# Side-chain replacements in a nanobody against an AsnC family regulator

The target was an AsnC family transcriptional regulator from Roseobacteraceae, possibly a single domain of it.

Target sequence: MTTCVFIQIRCKPGTTYRVAEEIALKEIHSELHSTSGEYDLLMKLYVPSGEDVGKYINDRLLDIPEIERTLTTLTFKAF

Starting nanobody sequence: QVQLQESGGGLVQPGGSLRLSCAASGTDLGLLLAGWYRQAPGKERELVASIGISGRLKYAESVEGRFTISRDNVKNTLYLQMNSLKPEDTAMYYCRDIFRNSWGQGTQVTVSS

A model of the two together, with the target as the first chain:
């Protein structure tokens, strides 16, 4: 059973598309959107059951230095 | 819906060259992040080269200096120039619209030893 997670990503100024490209090349997301507001990208992904959600995400985003901040939202039920 | 069609594959001797083409249709916005992948028998598909929104290029270490990815935005066509081909380059080559996760059918490249 996988866990559906949403991550809002804030990027250094002018780097949002560069970050989106890196995420897409890593193939870690199921959806990736540019957004308005405090954050620049919204990423949807599935974390395999038995994984530490925080570590799973961190291991996959650490090597993208243009990411300034993330906000992770766990989900419990999709309607 | 983006549709991708590869061409240009074939049989070539070591040291030879091939130019792959990928025609894209069904998109008004073009190919924003696109790439070539390859899959050898018994192996997983791997990224060979990509070209991003601003023209930023990436290459697999094994092909750098020998392969060149390019894009013609007017013709909506992606290219892969493959020089100094080696037997280990033998694979099915796929064009991909990476953001849309759309794949072509593939074109076979065989480098005879």
């Amino acid at each position: 059973m996988t866990t559906c997670v949403f991550i809002q990503i804030r990027c250094k100024p002018g780097t949002t598309y560069r970050v989106a490209e890196e995420i897409a090349l890593k193939e870690i997301h199921s959806e990736l959107h540019s957004t308005s507001g405090e954050y620049d990208l919204l990423m949807k992904l599935y974390v395999p059951s038995g994984e530490d959600v925080g570590k799973y995400i961190n291991d996959r985003l650490l090597d993208i230095p243009e990411i300034e901040r993330t906000l992770t939202t766990l989900t419990f039920k999709a309607f | 819906q983006v549709q991708l069609q590869e061409s240009g594959g074939g049989l070539v001797q070591p040291g030879g060259s091939l130019r792959l083409s990928c025609a894209a249709s069904g998109t008004d916005l073009g190919l924003l992040l696109a790439g070539w992948y390859r899959q050898a028998p018994g192996k997983e598909r791997e990224l060979v080269a990509s070209i991003g929104i601003s023209g930023r290029l990436k290459y697999a270490e094994s092909v750098e200096g020998r392969f060149t990815i390019s894009r013609d935005n007017v013709k909506n066509t992606l290219y892969l120039q493959m020089n100094s081909l080696k037997p280990e380059d033998t694979a099915m080559y796929y064009c991909r619209d990476i953001f849309r996760n759309s794949w072509g059918q593939g074109t076979q490249v065989t480098v005879s030893s």

The target site comprised helical residues Y17, R18, A20, E21, E22, A24 and L25, loop residues E27 and H29, and strand residues S30 and L32. Both chains are numbered sequentially, without an antibody scheme. All structures and binding outcomes here were computed, and none was measured.

Initially, the nanobody's L33, I53, I98 and F99 lay against the target helix, while its K58 and R96 formed salt bridges with target E22 and E27. Replacements always refer to the nanobody, and each variant was compared with the baseline, the best design up to that point.

## Variant 1

S50->Y + R96->N was predicted to be severely damaging. No reliable binding pose emerged. S50 had only grazed target L25, whereas R96 had paired with target E27. Added bulk or lost charge could have been responsible.

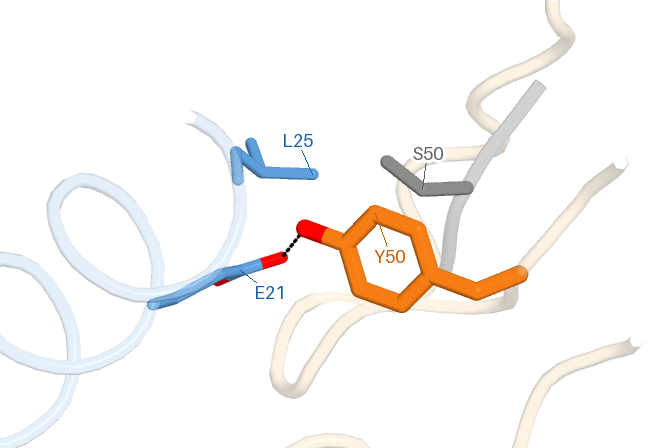
S50->Y near target E21 and L25, with the old side chain gray, the new one orange and target residues blue. Each close-up shows one of several predicted models, with close polar atoms joined by dashes; the discussion ignores those that don't recur across predictions.

## Variant 2

L29->I + L33->F + G52->F + K58->R was predicted to be advantageous and became the baseline. In CDR1, F33 extended leucine's contact with target E21 to A24 and L25, plausibly because a broad ring suits this nonpolar patch. F52 rested on target E21 and L25, R58 kept L25 but lacked the E22 salt bridge, and position 29 stayed off the interface.

Nanobody Y37 gained a hydrogen bond to target E27, I98 and F99 gained backbone bonds to target H29, and R56 left target R18. No single replacement could be credited.

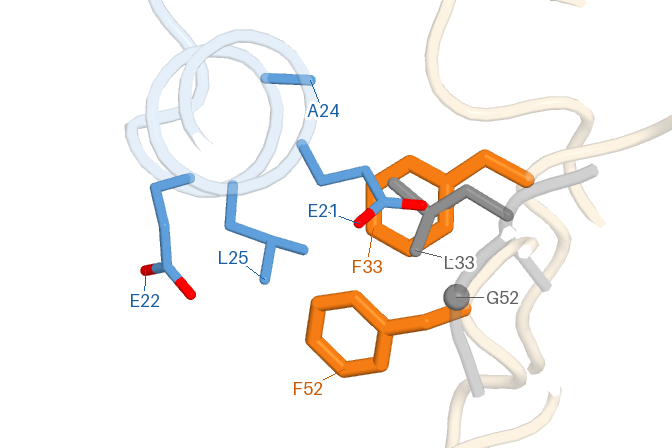
L33->F and G52->F beside target E21, E22, A24 and L25.

## Variant 3

F52->G + I98->M was favored by the calculation and carried forward. Restoring glycine gave up most of position 52's contact. In CDR3, M98 kept the backbone bond to target H29 but lost isoleucine's packing against A24 and L25. The contacts did not explain the gain.

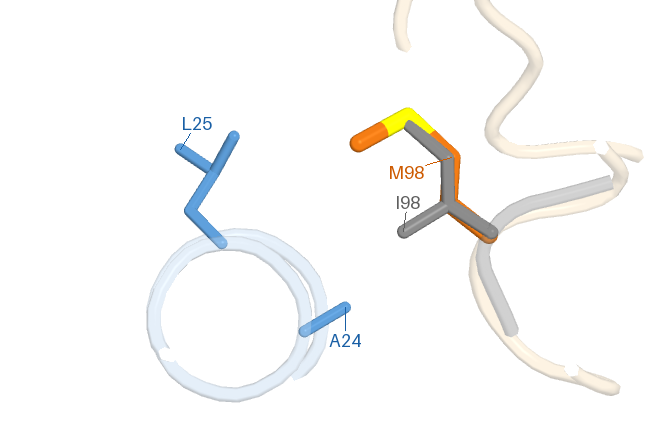
I98->M near target A24 and L25.

## Variant 4

G30->S + A34->L + I53->V + S54->R was predicted to be tolerated, with no gain, so the baseline stayed. Nanobody positions 30 and 34 made no lasting contact, and R54 only skimmed the target. Valine, branched and nonpolar like isoleucine, preserved the packing on target Y17 and the backbone bond to E21. Nanobody R96 lost its salt bridge, suggesting that this pair was dispensable here.

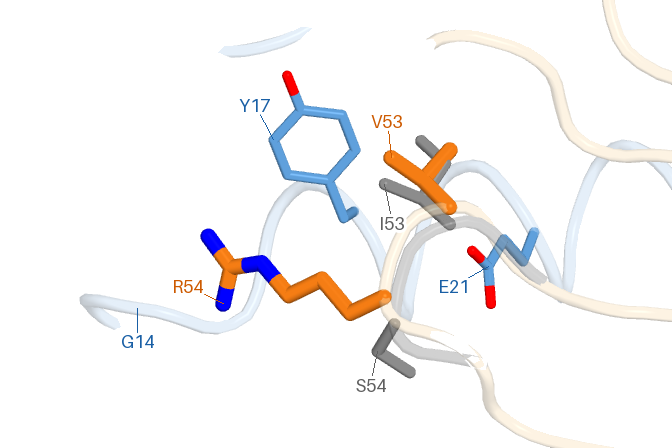
I53->V and S54->R with target G14, Y17 and E21.

## Variant 5

F99->N was predicted to destabilize the complex greatly. The CDR3 phenylalanine had covered target A20, E21, A24 and L32 while bonding to H29 through its backbone. With asparagine, no dependable pose remained. A small polar amide probably could not fill this largely hydrophobic surface.

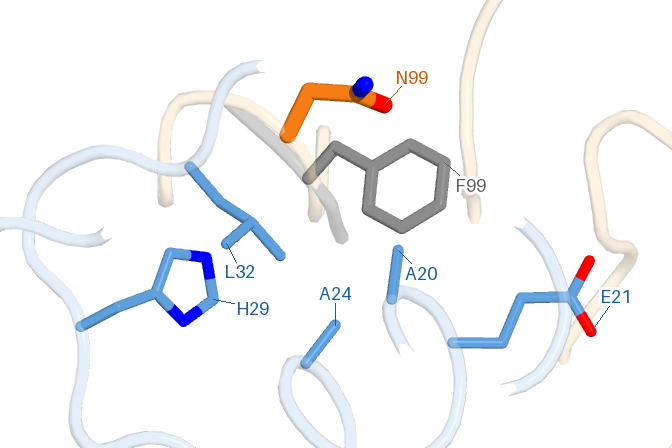
F99->N among target A20, E21, A24, H29 and L32.

## Variant 6

G52->A + I53->F was disfavored by the calculation. A52 scarcely reached target E21, like glycine before it. F53 still met target Y17 but lost the backbone bond to E21, perhaps because the ring shifted CDR2. Nanobody R56 paired with target E21, and R96 traded its E27 salt bridge for a hydrogen bond to the backbone of target A24.

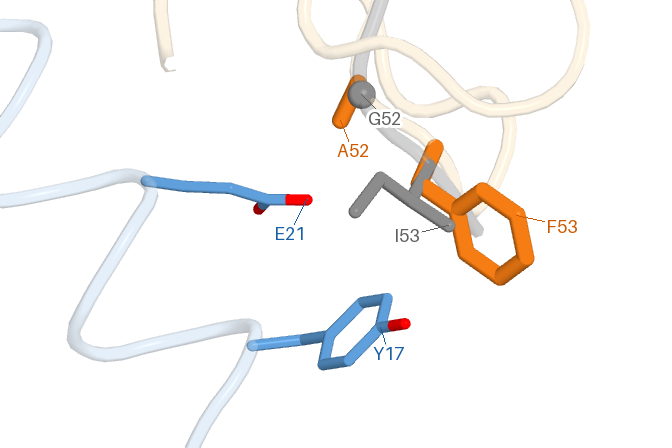
I53->F and G52->A next to target Y17 and E21.

## Variant 7

R56->K was predicted to be harmless but no better, and was not kept. This CDR2 arginine had only brushed target E22, so there was apparently little to lose. Lysine made no persistent contact, while nanobody R58 gained a salt bridge with target E21.

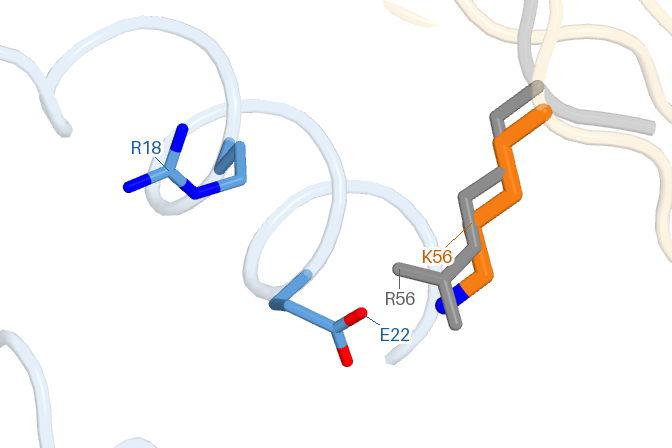
R56->K near target R18 and E22.

## Variant 8

G52->L + I53->L + R56->T + F99->W was predicted to be very harmful, leaving no credible pose. Tryptophan, although aromatic, may have been too large for F99's seat between target A20, A24 and L32, but the accompanying CDR2 changes prevented a firm assignment.

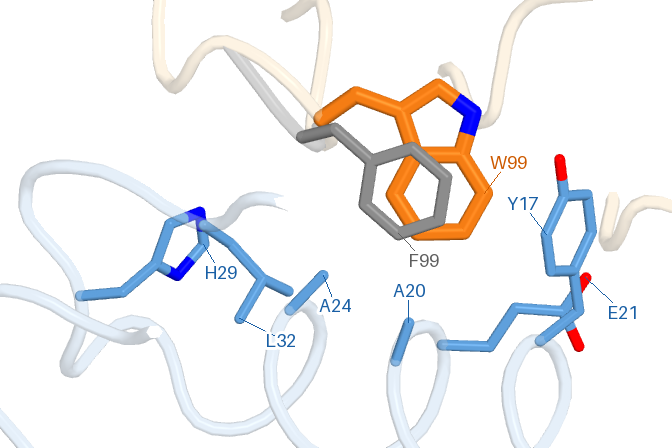
F99->W with target Y17, A20, E21, A24, H29 and L32.

## Variant 9

I53->R was predicted to be damaging. Arginine kept isoleucine's contacts and added a hydrogen bond to target Y17. Elsewhere, nanobody R45 replaced R96 at target E27, M98 reached target L25, and F99 lost target L32. The long, charged side chain may have shifted the nanobody at a cost exceeding the new bond's worth.

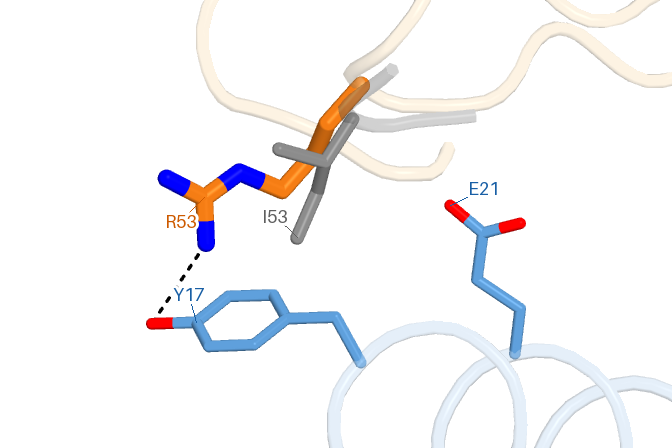
I53->R beside target Y17 and E21.

## Variant 10

I53->F + R56->Y + R58->L + M98->L was strongly disfavored by the calculation. F53 and L98 retained their predecessors' contacts, and Y56 settled against target R18. L58 still touched target L25 but could not form the salt bridge that R58 made with E22 in this baseline. Removing positive charge beside an acidic helix face was one plausible cause.

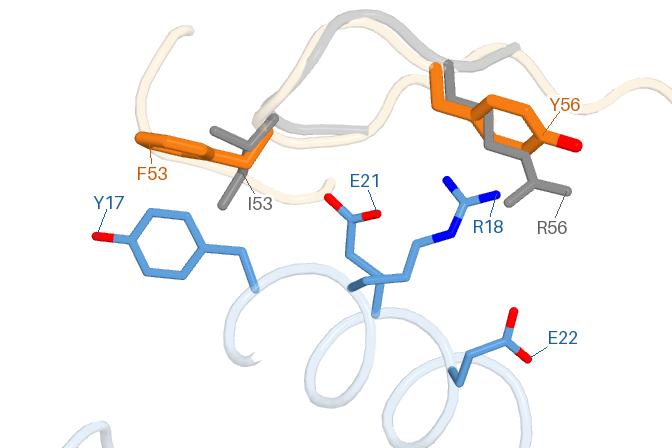
I53->F and R56->Y with target Y17, R18, E21 and E22.

## Variant 11

G52->N + R56->Y + R58->W + F99->S was predicted to be highly damaging. No convincing pose was found. The nanobody had lost both R58's charge opposite target E22 and F99's hydrophobic ring, and either might have mattered.

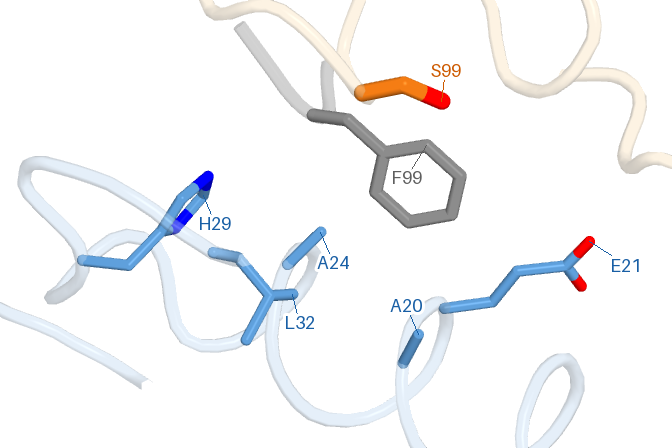
F99->S, laid onto the earlier design's pose, among target A20, E21, A24, H29 and L32.

## Variant 12

L32->I was predicted to stabilize the complex and became the baseline. Neither residue at this nanobody CDR1 position touched the target consistently, so contacts offered no explanation. Isoleucine might have helped indirectly by shaping the loop beside F33.

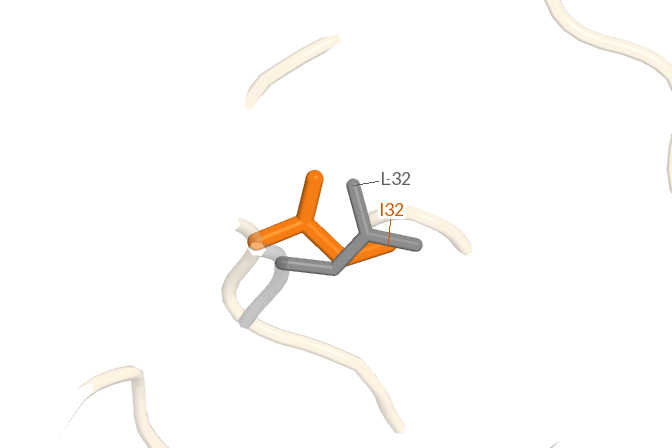
Nanobody L32->I, with no target residue close enough to draw.

## Variant 13

G52->R was predicted to be severely harmful. Where glycine had hardly touched the target, arginine packed against E21 and formed salt bridges with E21 and E22. However, nanobody R56 and R58, both paired with target E22 in this baseline, lost those bridges, and R58 also left L25. The new arginine seemed to displace its neighbors by competing for their partner.

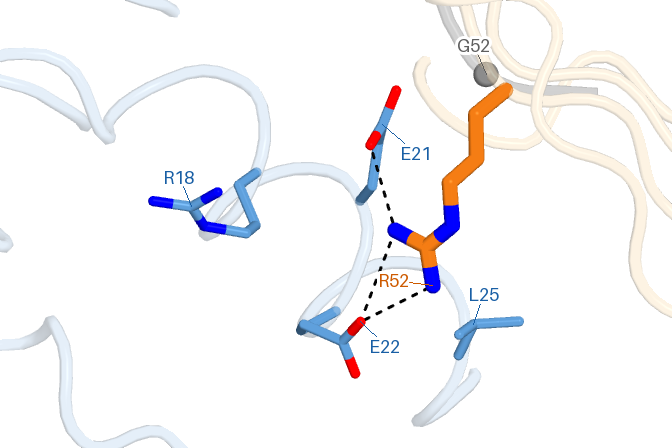
G52->R near target R18, E21, E22 and L25.

## Variant 14

R58->K + F99->S was predicted to destabilize the complex sharply, and no trustworthy pose remained. Lysine preserved the charge and had reached target E22 in the starting design. Losing the F99 ring was therefore the likelier cause, consistent with variant 5.

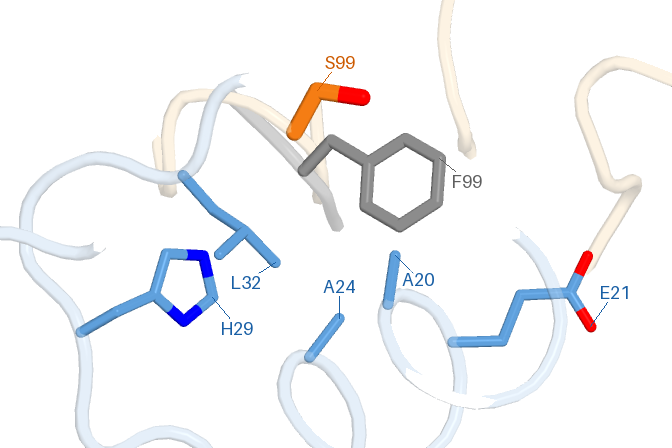
F99->S beside target A20, E21, A24, H29 and L32.

## Variant 15

N101->A was predicted to be harmful. This CDR3 asparagine had rested on target H29 and hydrogen-bonded to the backbone of H29 and S30. Alanine made only glancing contact, suggesting that the amide was needed to engage those backbone groups.

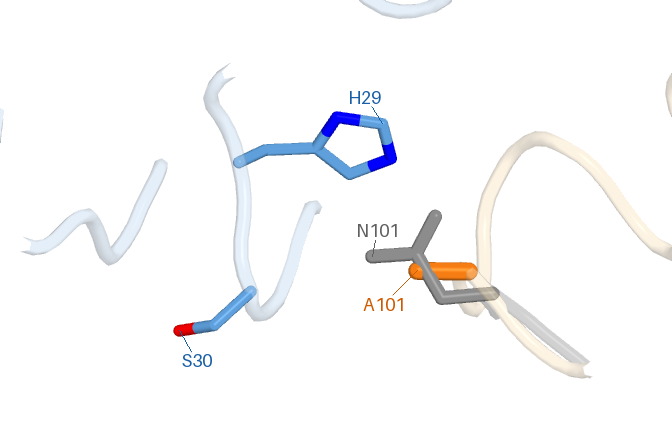
N101->A next to target H29 and S30.

## Variant 16

F33->T + G52->Y + M98->L + F99->T was heavily disfavored by the calculation. The pose could not be established. Both rings that had covered target E21 and A24 became small, polar threonines, probably stripping away much of the hydrophobic contact.

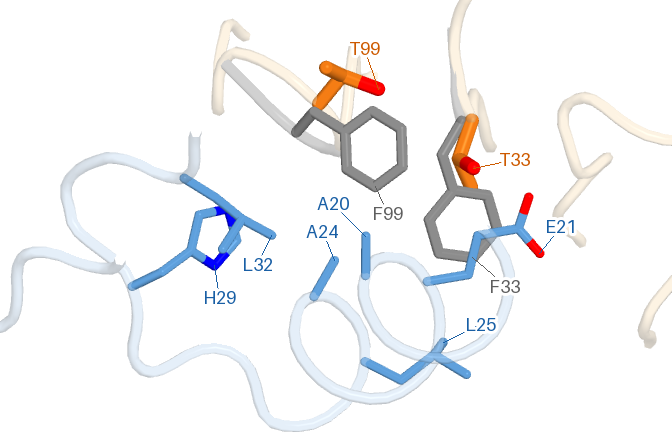
F99->T and F33->T, laid onto the earlier design's pose, with target A20, E21, A24, L25, H29 and L32.

## Variant 17

R56->P was predicted to be damaging. The salt bridge with target E22 gave way to a faint contact with E21. Unlike the lysine tolerated earlier, proline removed the charge and restricted the backbone, and either effect could have contributed.

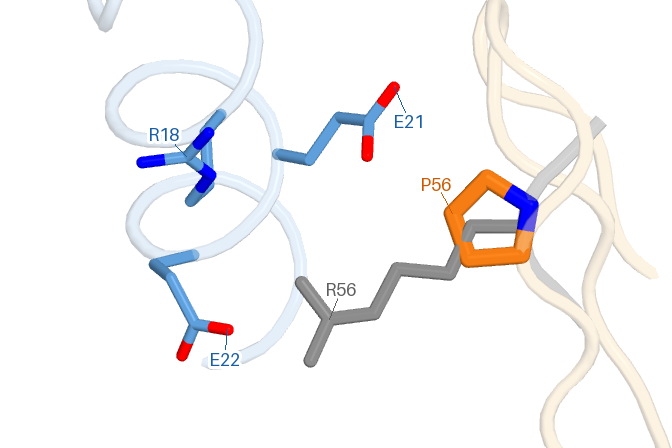
R56->P near target R18, E21 and E22.

## Variant 18

F33->Y + G52->P + R58->S + N101->S was predicted to be very damaging, with no reliable pose. It added a hydroxyl beside target A24 and L25, stiffened CDR2, and removed both R58's charge and N101's amide. Their separate costs were unresolved.

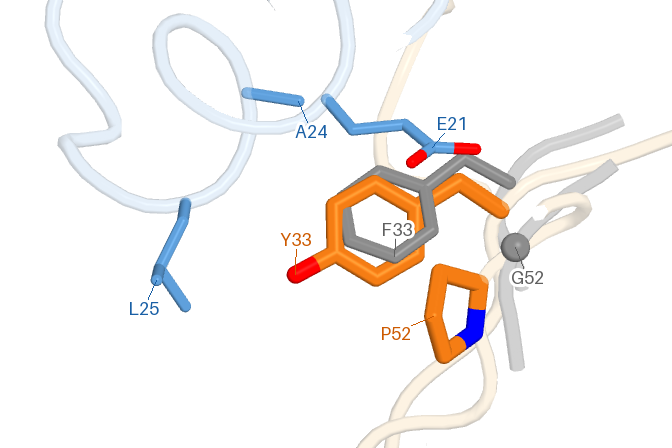
F33->Y and G52->P with target E21, A24 and L25.

## What the target wanted

The best design was variant 12, carrying L29->I + L32->I + L33->F + K58->R + I98->M. It was predicted to be far better than the start, with moderate confidence in its interface.

Final sequence: QVQLQESGGGLVQPGGSLRLSCAASGTDIGLIFAGWYRQAPGKERELVASIGISGRLRYAESVEGRFTISRDNVKNTLYLQMNSLKPEDTAMYYCRDMFRNSWGQGTQVTVSS

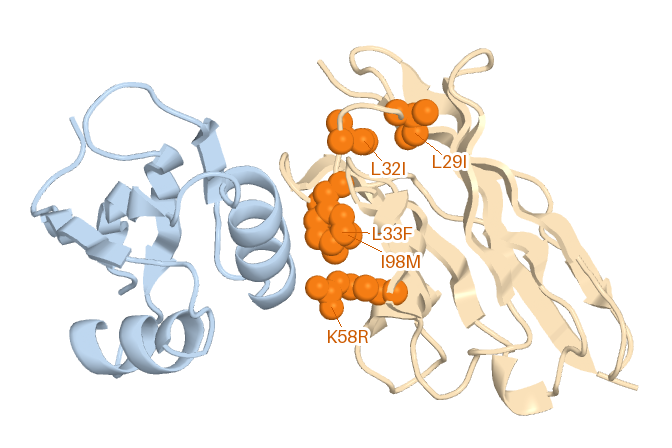
The final complex, with the target pale blue, the nanobody pale orange and side chains differing from the start as orange spheres.

The predictions favored hydrophobic cover of the target helix: nanobody F99 over A20, E21, A24 and nearby L32, F33 over E21, A24 and L25, and a branched aliphatic residue at 53 against Y17. Evidence was strongest for F99, since F33 was never changed alone.

Around this core, they favored positive side chains at 56 and 58 near target E22, and N101's amide against the backbone of target H29 and S30. Nanobody M98 and F99 added backbone bonds to H29, while Y37 and R96 engaged target E27. Away from the interface, isoleucine was preferred to leucine at nanobody position 32.

The predictions argued against small polar residues at 99, arginine at 52 or 53, proline at 56 and alanine at 101. Glycine was the safest choice at 52, where extra salt bridges came at the expense of existing ones.